Editing an antibody Fv against the flagellar assembly factor FliW

The target was FliW, a flagellar assembly factor from Bacillaceae: MHIETKYHGTVTVTNEQCLQFNNGIPSFEEEKTFALLPFGEEATPFYILQSTNEPGLAFVVMTPFTFFPDYEAKLSDQTVEDLAIADPAEVQLLVILTLKDTLQASTANLRGPIVVNTRTREAKQIALTETDYHTRHPLEAAQPAGQKGE

The starting binder was an antibody Fv of 237 residues: VH: QVQLQESGPGLVKPSETLSLTCTVSGGGDEITAMSWIRQPPGKGLEWIGYIFFLGLINYNPSLKSRVTISVDTAKNQFSLNLNSVTAADTAVYYCARVSLYQDDTGIQYEIMSVWGQGTPVTVSS VL: DIVMTQSPLSLPVTPGEPASMSCRSSQSLVSSSGINYVDWYLQKPGQSPQLLIYLNSNRHSGVSDRFSGSGSGTNFTLKISRVEAEDVGVYYCMQNLRTHYTFGPGTKVDIK

In silico complex, binder last:
Amino acid sequence: MHIETKYHGTVTVTNEQCLQFNNGIPSFEEEKTFALLPFGEEATPFYILQSTNEPGLAFVVMTPFTFFPDYEAKLSDQTVEDLAIADPAEVQLLVILTLKDTLQASTANLRGPIVVNTRTREAKQIALTETDYHTRHPLEAAQPAGQKGE
Amino acid sequence: QVQLQESGPGLVKPSETLSLTCTVSGGGDEITAMSWIRQPPGKGLEWIGYIFFLGLINYNPSLKSRVTISVDTAKNQFSLNLNSVTAADTAVYYCARVSLYQDDTGIQYEIMSVWGQGTPVTVSS
Amino acid sequence: DIVMTQSPLSLPVTPGEPASMSCRSSQSLVSSSGINYVDWYLQKPGQSPQLLIYLNSNRHSGVSDRFSGSGSGTNFTLKISRVEAEDVGVYYCMQNLRTHYTFGPGTKVDIK
């Protein structure tokens, strides 16, 4: 399928590149299908979650463990049932980034992860309730990596 | 107070490669995204392409077969290469920093907030 | 391609008076949430472009409150409430909905 995208221009996506949000994403409940697009040719933890219908609607997301190795998202029984998760190996976690002018000033929403069933391609953004995580965790809490020219 | 400076040869022969560098100074080491834009003499602005941090690159389809944008993060330099130039590629070339903002609704958007001075390039034999 | 058009292409103005110019897109630039993805730039004589208005109605830092943007969907307007001599130049609209980004041809503002 051909879609217009915010950052990648016109692209052809397969069903395997798409995620189904049966109830949309909070604040965007009518948007059911998003394509998960890599940033570029090299493997990175970063992706674009692109609405297949609204070209201007895209989220920068990442796998959280590169920056937050101790990250945990305990899934409720309802979430496991809603996504038809049969095996923990089917679960992929993504978190939405708020990008700033630098990577080190950018933040991740660790309280509201997107849970993906990699077998079914169904996904849901959840809200963690029994956690100290919040919506704006700095990506470089200790040291800005890019600022030192490393 | 980020400053951008384009540099490169002012004159390029037809069929050769135009190579430009944008150097970023002031304000910080790393920027999230950079665009290249050009303006033919007496004409309007044409977006060439951009590089989004960590290497997401996209080009104007009319130039895609001839253009390469790259970054050297150690030097904080962005490069533009345009192959097989013709007289139609004569223009002032600009680099522009893309800034990212998130509004109160959570929508993230990109603006070209800071532009370089521009560097004129003439393609002539 | 999203084609951007502007009118008038030339706009003579008198200092102290209001001025208005239009931008039209070949496709809707409004999102389902009501955000209009159009930006406005001013290029003063001999200078590089500078951002004035982003997302239709937001003034960039340091831009005078004499400038305002309005419109929705495919039709957009930039207004100057009181023209000053420093406002001369070419005003470009740009769609910021999706890549590849496209500019209008510009409205050249000159003092009468």

All structures and outcomes described here were computed, and none came from an assay. Binder residues carry HC or LC for the heavy or light chain and are numbered sequentially along each chain, not by an antibody scheme. Residues without a chain label belong to FliW.

The site was built largely from loops and neighbouring strands. Near the N terminus of FliW, Lys6, Tyr7 and His8 lay among CDR-H2, CDR-H3 and CDR-L3, while Glu4 formed a salt bridge with LC Arg98. The aromatic and leucine side chains of CDR-H2 covered a hydrophobic patch around Phe39 and Leu99. The loop carrying Asp101 met HC Thr32 and HC Arg97, and the loop from Glu54 to Gly56 met the light chain. Each trial was made on the best design so far, the incumbent, and compared with it.

The first trial, HC p.Leu56Tyr/p.Ser99Arg, was predicted to weaken binding. In CDR-H2, HC Leu56 had rested against Tyr7, His8 and Phe39, and the tyrosine kept these partners while also reaching Gly40. In CDR-H3, HC Ser99 had lacked any steady contact, whereas the arginine formed a salt bridge with Asp101. Nearby, however, HC Tyr50 and HC Gln108 lost their hydrogen bonds to the backbone of Tyr7 and Leu99, respectively, and HC Asn58 left His8. Those losses may have outweighed the gains, though this trial could not assign them to either edit. The starting design remained the incumbent.

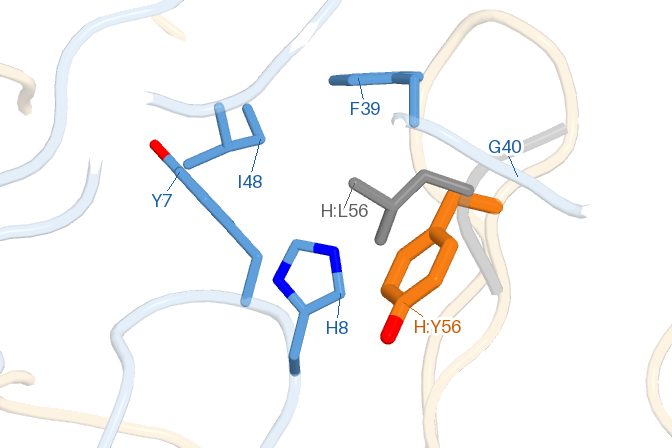
HC p.Leu56Tyr is shown beside Tyr7, His8, Phe39 and Gly40, with the old side chain in gray, the new one in orange and the target residues in blue. In every panel, a dashed line is a polar contact in that particular model; the discussion ignores those that don't recur across predictions.

With HC p.Glu110Asp/LC p.Thr99Ser, predicted affinity rose. HC Glu110 in CDR-H3 had made a salt bridge with Lys6 and both hydrogen-bonded to and packed against Tyr7, but the shorter aspartate scarcely reached either. In CDR-L3, LC Ser99 preserved the threonine's backbone pairing with Lys6, its packing against Tyr7 and its hydrogen bond to the Gly9 backbone, so the methyl group appeared dispensable. Elsewhere, LC Ser31 gained packing and a hydrogen bond with Glu54. The smaller side chains may have let the loops settle differently, although the contacts did not clearly explain the improvement. Both edits were carried forward.

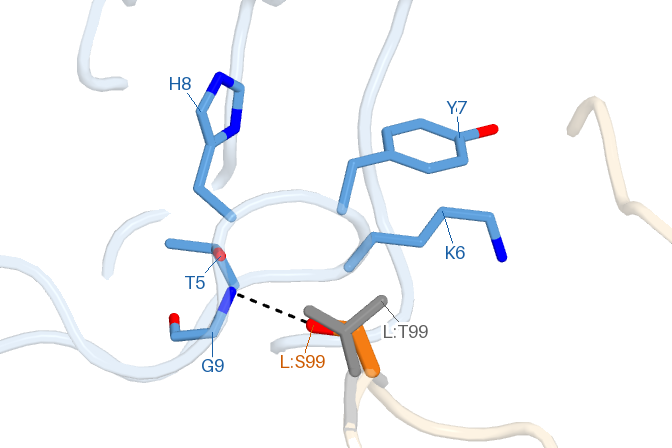
LC p.Thr99Ser is shown against the target loop from Thr5 to Gly9.

Next came HC p.Gly55Ser/p.Leu56Tyr/p.Asp110Glu, which ranked far lower than the incumbent. Beforehand, HC Gly55 had brushed Phe39 and Gly40, HC Leu56 had sat against Tyr7, His8 and Phe39, and HC Asp110 had grazed Lys6 and Tyr7. Afterwards the complex could not be modelled reliably, leaving no new contacts to interpret. The recurring tyrosine and the reversal of an accepted edit were both plausible contributors, but neither was isolated. The combination was discarded.

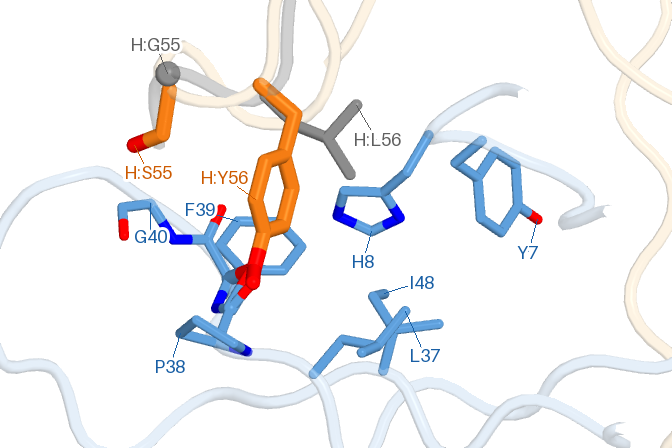
HC p.Gly55Ser/p.Leu56Tyr is shown near Tyr7, His8, Phe39 and Gly40.

HC p.Glu30Gln/LC p.Ser31Asn was predicted to be neutral. HC Glu30 in CDR-H1 had only skimmed Asp101 and Thr102, and as an uncharged glutamine it formed a backbone-to-backbone hydrogen bond with Leu103. In CDR-L1, the asparagine gave up the serine's hydrogen bond and packing with Glu54. LC Asn96 gained a hydrogen bond to Lys6, HC Gln108 traded Thr98 for Val60, and HC Leu54 left Phe46. Gains and losses seemed to cancel, and the incumbent stayed.

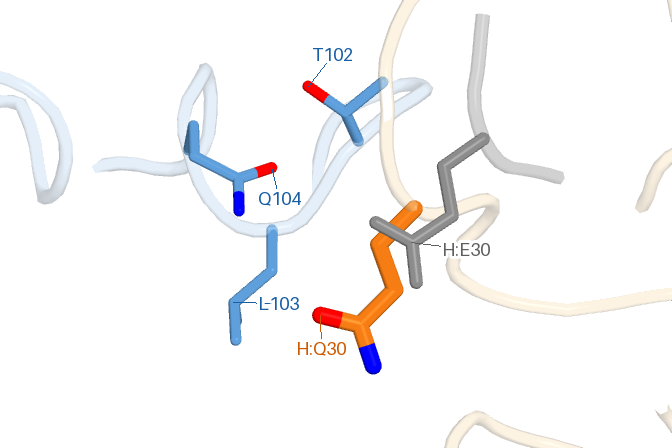
HC p.Glu30Gln is shown alongside Thr102, Leu103 and Gln104.

The CDR-H3 pair HC p.Ser99Asn/p.Tyr109Ala made the modelled interaction weaker. The asparagine turned a marginal contact with Asp101 into a hydrogen bond, while the alanine lost the tyrosine's faint contact with Lys6. HC Leu54 picked up Thr44, but HC Ile107 came away from Leu57, HC Gln108 from Thr98, and LC Ser99 from the Gly9 backbone. The tyrosine may have helped position its neighbours in the loop, though the asparagine could also have been responsible. Neither edit was kept.

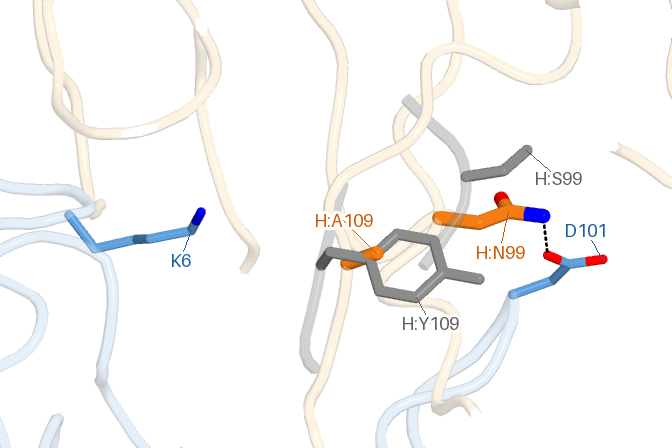
HC p.Ser99Asn/p.Tyr109Ala is shown with Lys6 and Asp101.

Shortening a CDR-H3 amide with HC p.Gln102Asn left predicted affinity about the same. The glutamine had hydrogen-bonded to Thr98 and Arg136 and lain against Thr98, and the asparagine retained only the packing. The hydrogen bonds from HC Thr32 to the Asp101 backbone and from LC Ser99 to the Gly9 backbone also disappeared, as did the contact of LC Leu97 with Pro55. The contacts did not explain why these losses cost so little. The glutamine was retained.

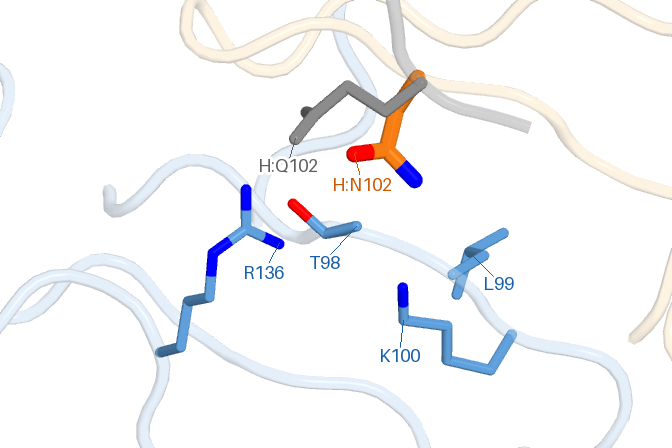
HC p.Gln102Asn is shown among Thr98, Leu99, Lys100 and Arg136.

HC p.Phe52Asn, tried alone, was predicted to be strongly deleterious. This CDR-H2 phenylalanine had packed against the rings of Tyr7 and Phe39, and with asparagine in its place no dependable binding geometry emerged. A small polar amide covers aromatic surfaces poorly and is costly to bury without hydrogen-bond partners, which probably accounted for the result. The incumbent kept its phenylalanine.

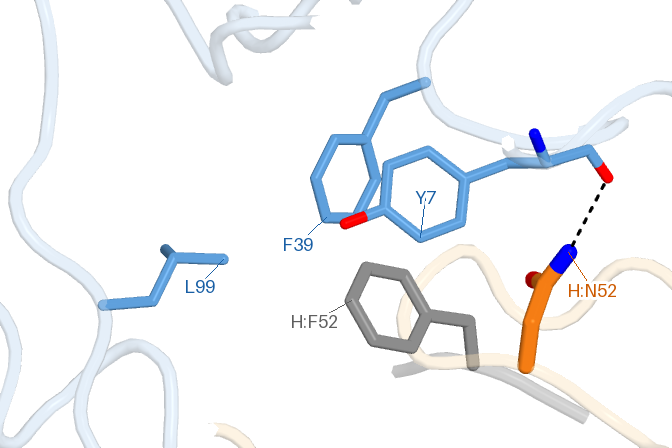
HC p.Phe52Asn is shown facing Tyr7, Phe39 and Leu99.

In the same loop, HC p.Leu54Tyr ranked about level with the incumbent. The leucine had leaned on Phe46, and the larger tyrosine extended to Thr44 and Leu103 as well. HC Leu100 gained contact with Tyr7, but HC Thr32 lost its hydrogen bond to the Asp101 backbone, HC Ile107 left Leu57, and HC Gln108 left Thr98. There was apparently room for a ring here without any net benefit, and the edit was not adopted.

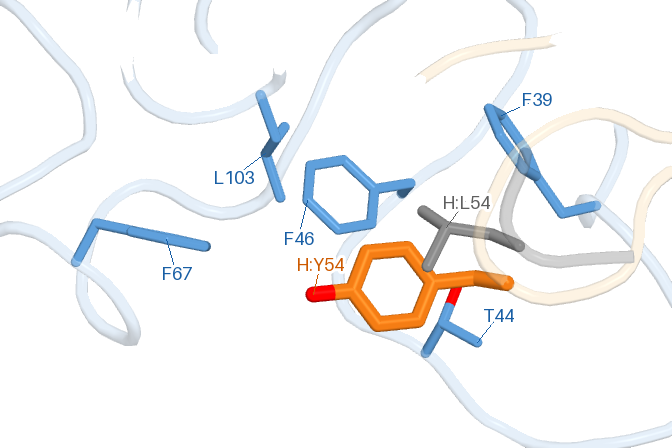
HC p.Leu54Tyr is shown with Phe39, Thr44, Phe46 and Leu103.

After HC p.Ile31Val in CDR-H1, the modelled interaction was essentially as strong as before. Isoleucine and valine alike only grazed Asp101, so the missing carbon probably had little role at the interface. The loss of contact between HC Gln108 and Thr98, and between LC Ser31 and Glu54, brought no clear penalty. The incumbent was unchanged.

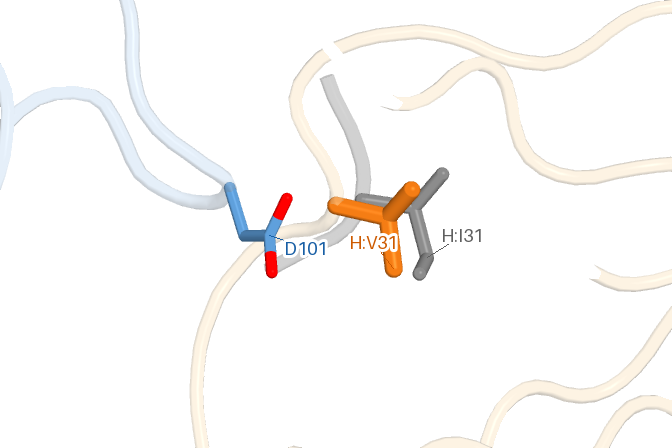
HC p.Ile31Val is shown next to Asp101.

HC p.Gly55Ser/p.Ser99Arg/LC p.Val30Leu was predicted to strengthen binding greatly. Where HC Ser99 had hardly reached Asp101, the long, positively charged arginine packed against it and formed a salt bridge. HC Ser55 skimmed Phe39 and Gly40 as the glycine had, along with Glu41, and LC position 30 in CDR-L1 made no steady contact before or after. The Fv also shifted on the target. HC Phe53 met Thr102, the backbone of HC Leu100 hydrogen-bonded to Asp101, and HC Tyr101 settled against Thr98, while packing was lost between HC Tyr50 and Tyr7, HC Phe52 and Phe39, and HC Leu54 and Phe46.

A closer fit around Asp101 was a plausible explanation. Yet the arginine had formed that salt bridge in the lower-ranked first trial too, and the other edits could have reshaped their loops, so none could take sole credit. All three entered the incumbent.

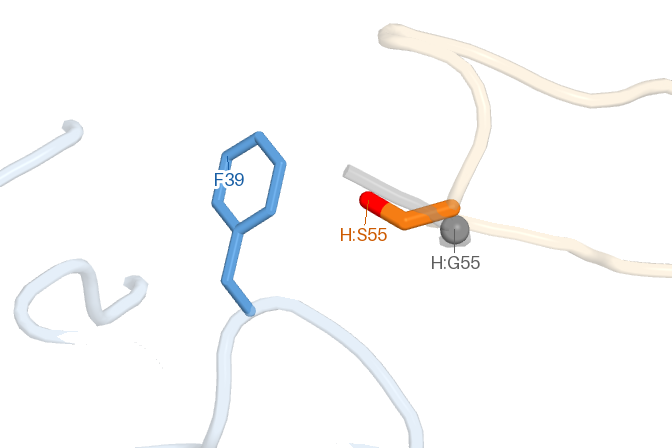
HC p.Gly55Ser is shown near Phe39.

On this background, HC p.Phe53Trp ranked higher. The phenylalanine in CDR-H2 had contacted Phe39, Leu99 and Thr102. Tryptophan kept Phe39 and Leu99, exchanged Thr102 for Tyr7, and hydrogen-bonded to the Lys100 backbone. HC Thr32 also gained packing against Asp101, and HC Gln102 against Val60. The indole probably suited this spot because it offered a broader hydrophobic face together with an NH donor, which phenylalanine lacks. The edit was carried forward.

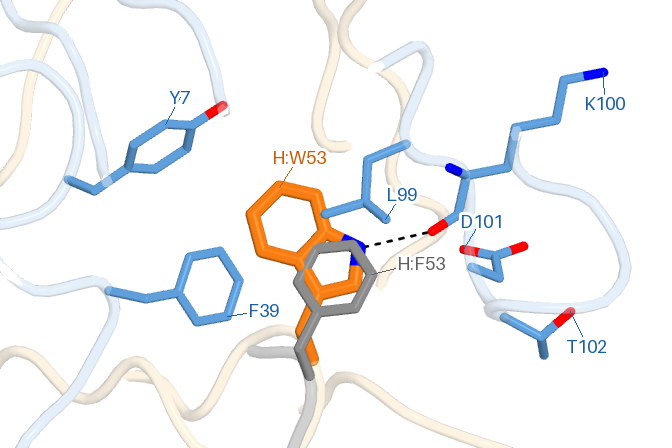
HC p.Phe53Trp is shown among Tyr7, Phe39, Leu99, Lys100 and Thr102.

With HC p.Trp53Phe/LC p.Ser31Val, predicted affinity fell steeply. The restored phenylalanine still covered Phe39 and Leu99 but lost Tyr7 and the hydrogen bond to Lys100. LC Ser31 had by now only a glancing contact with Glu54, and the valine lay against Gly56 instead. HC Glu30 also parted from Thr102, HC Thr32 lost its packing against Asp101, and HC Leu100 lost its backbone hydrogen bond to that residue. This was consistent with a preference for tryptophan, although the valine may have added to the cost. Both edits were dropped.

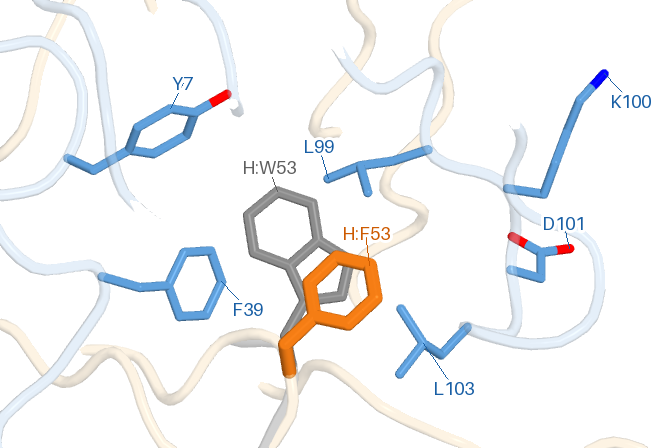
HC p.Trp53Phe is shown among Tyr7, Phe39, Leu99, Lys100 and Asp101.

HC p.Tyr109Trp/LC p.Ser31Val was predicted to be deleterious. Neither aromatic residue at HC position 109 held a steady target contact, and the valine merely brushed Glu54, as the serine had, and Gly56. The larger changes lay elsewhere. HC Trp53 gained Val60 and Leu103 but lost its hydrogen bond to Lys100, and although HC Thr32 gained Thr102, HC Leu100 and HC Tyr101 lost their respective holds on Asp101 and Thr98. The effect therefore seemed indirect and could have come from either edit. The incumbent stood.

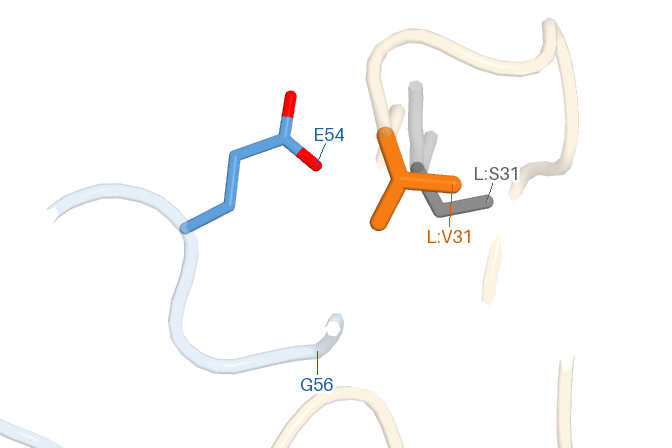
LC p.Ser31Val is shown beside Glu54 and Gly56.

When HC p.Leu56Tyr was tried by itself, the modelled interaction became much weaker. The leucine had still been nestled against Tyr7, His8 and Phe39, whereas the tyrosine variant could not be placed on FliW with confidence. Every design carrying this edit had ranked lower, and here it was the only change. A longer, rigid ring with a polar tip probably could not be accommodated without disturbing its surroundings. The leucine stayed.

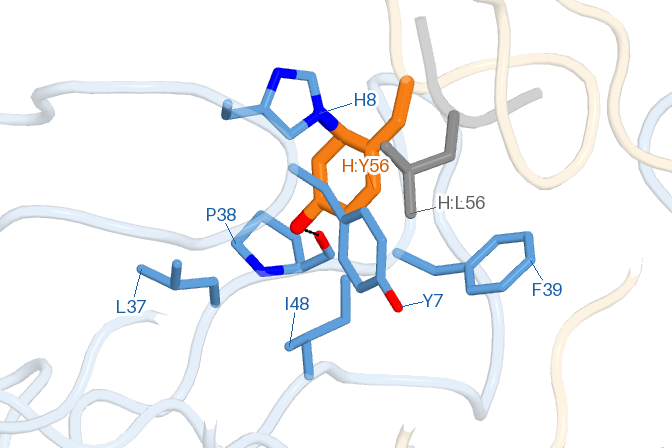
HC p.Leu56Tyr is shown with Tyr7, His8, Leu37, Pro38, Phe39 and Ile48.

HC p.Phe52Asn/p.Gln108Leu ranked far lower than the incumbent. The asparagine lost the phenylalanine's packing against Tyr7 and only grazed Phe39. In CDR-H3, HC Gln108 had lain along Lys6, while the hydrophobic leucine contacted Tyr7, Ala58 and Val60. The Fv shifted, moving HC Glu30 off Thr102 and against the like-charged Asp101. HC Ile31 gained a backbone hydrogen bond with Asp101, but HC Thr32 lost its own hydrogen bond and packing there. Given its earlier effect alone, the asparagine was the likelier cause, and the leucine's contribution remained unknown. Neither was kept.

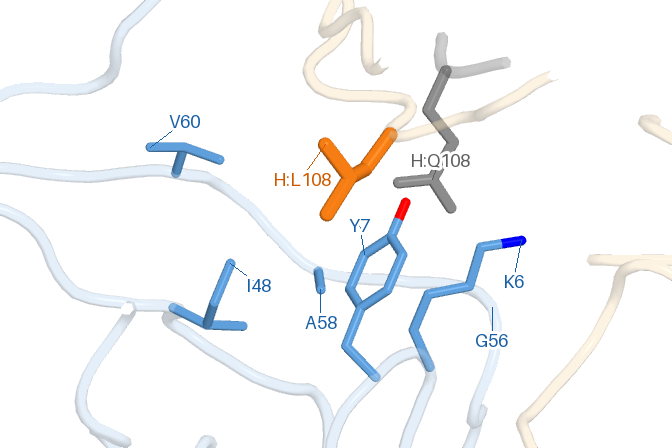
HC p.Gln108Leu is shown near Lys6, Tyr7, Ala58 and Val60.

The best design overall carried HC p.Phe53Trp/p.Gly55Ser/p.Ser99Arg/p.Glu110Asp and LC p.Val30Leu/p.Thr99Ser. It ranked far higher than the start, and its interface was predicted with confidence. Its sequence was: VH: QVQLQESGPGLVKPSETLSLTCTVSGGGDEITAMSWIRQPPGKGLEWIGYIFWLSLINYNPSLKSRVTISVDTAKNQFSLNLNSVTAADTAVYYCARVRLYQDDTGIQYDIMSVWGQGTPVTVSS VL: DIVMTQSPLSLPVTPGEPASMSCRSSQSLLSSSGINYVDWYLQKPGQSPQLLIYLNSNRHSGVSDRFSGSGSGTNFTLKISRVEAEDVGVYYCMQNLRSHYTFGPGTKVDIK

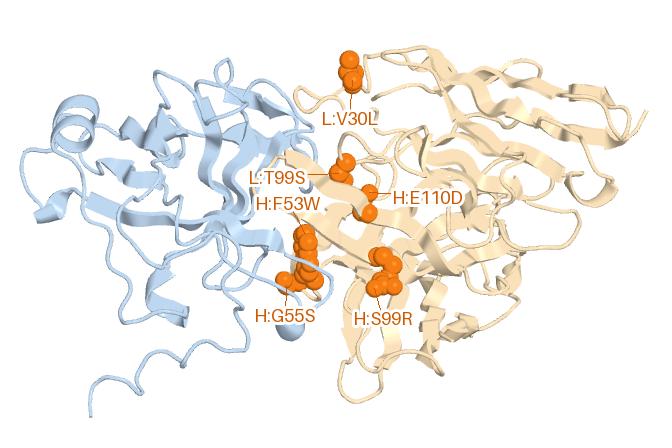
The whole final complex is shown with FliW in pale blue, the Fv in pale orange and the side chains that differ from the start as orange spheres.

Against FliW, the predictions favored well-fitted hydrophobic cover from CDR-H2 over Tyr7, His8, Phe39 and Leu99. That meant an aromatic ring at HC Phe52, an indole able to reach the Lys100 backbone at HC Trp53, and a compact aliphatic side chain at HC Leu56, each supported by a single-edit trial. They also favored a positive charge at HC Arg99 opposite Asp101, although this residue, like HC Ser55, HC Asp110, LC Leu30 and LC Ser99, was supported only in combination. In the best model, CDR-H3 lay along the strand around Thr98, LC Ser32 hydrogen-bonded to Glu54, the CDR-L3 backbone held Lys6, and LC Arg98 paired with Glu4.

The predictions argued most clearly against asparagine at HC position 52 and tyrosine at HC position 56, and more tentatively against replacing HC Tyr109 or putting valine at LC position 31. They tolerated the edits tried at HC positions 30, 31, 54 and 102. Extra contacts at an edited residue were not enough, and the favored designs tightened the fit from Thr98 to Asp101 while keeping Tyr7 and Phe39 covered.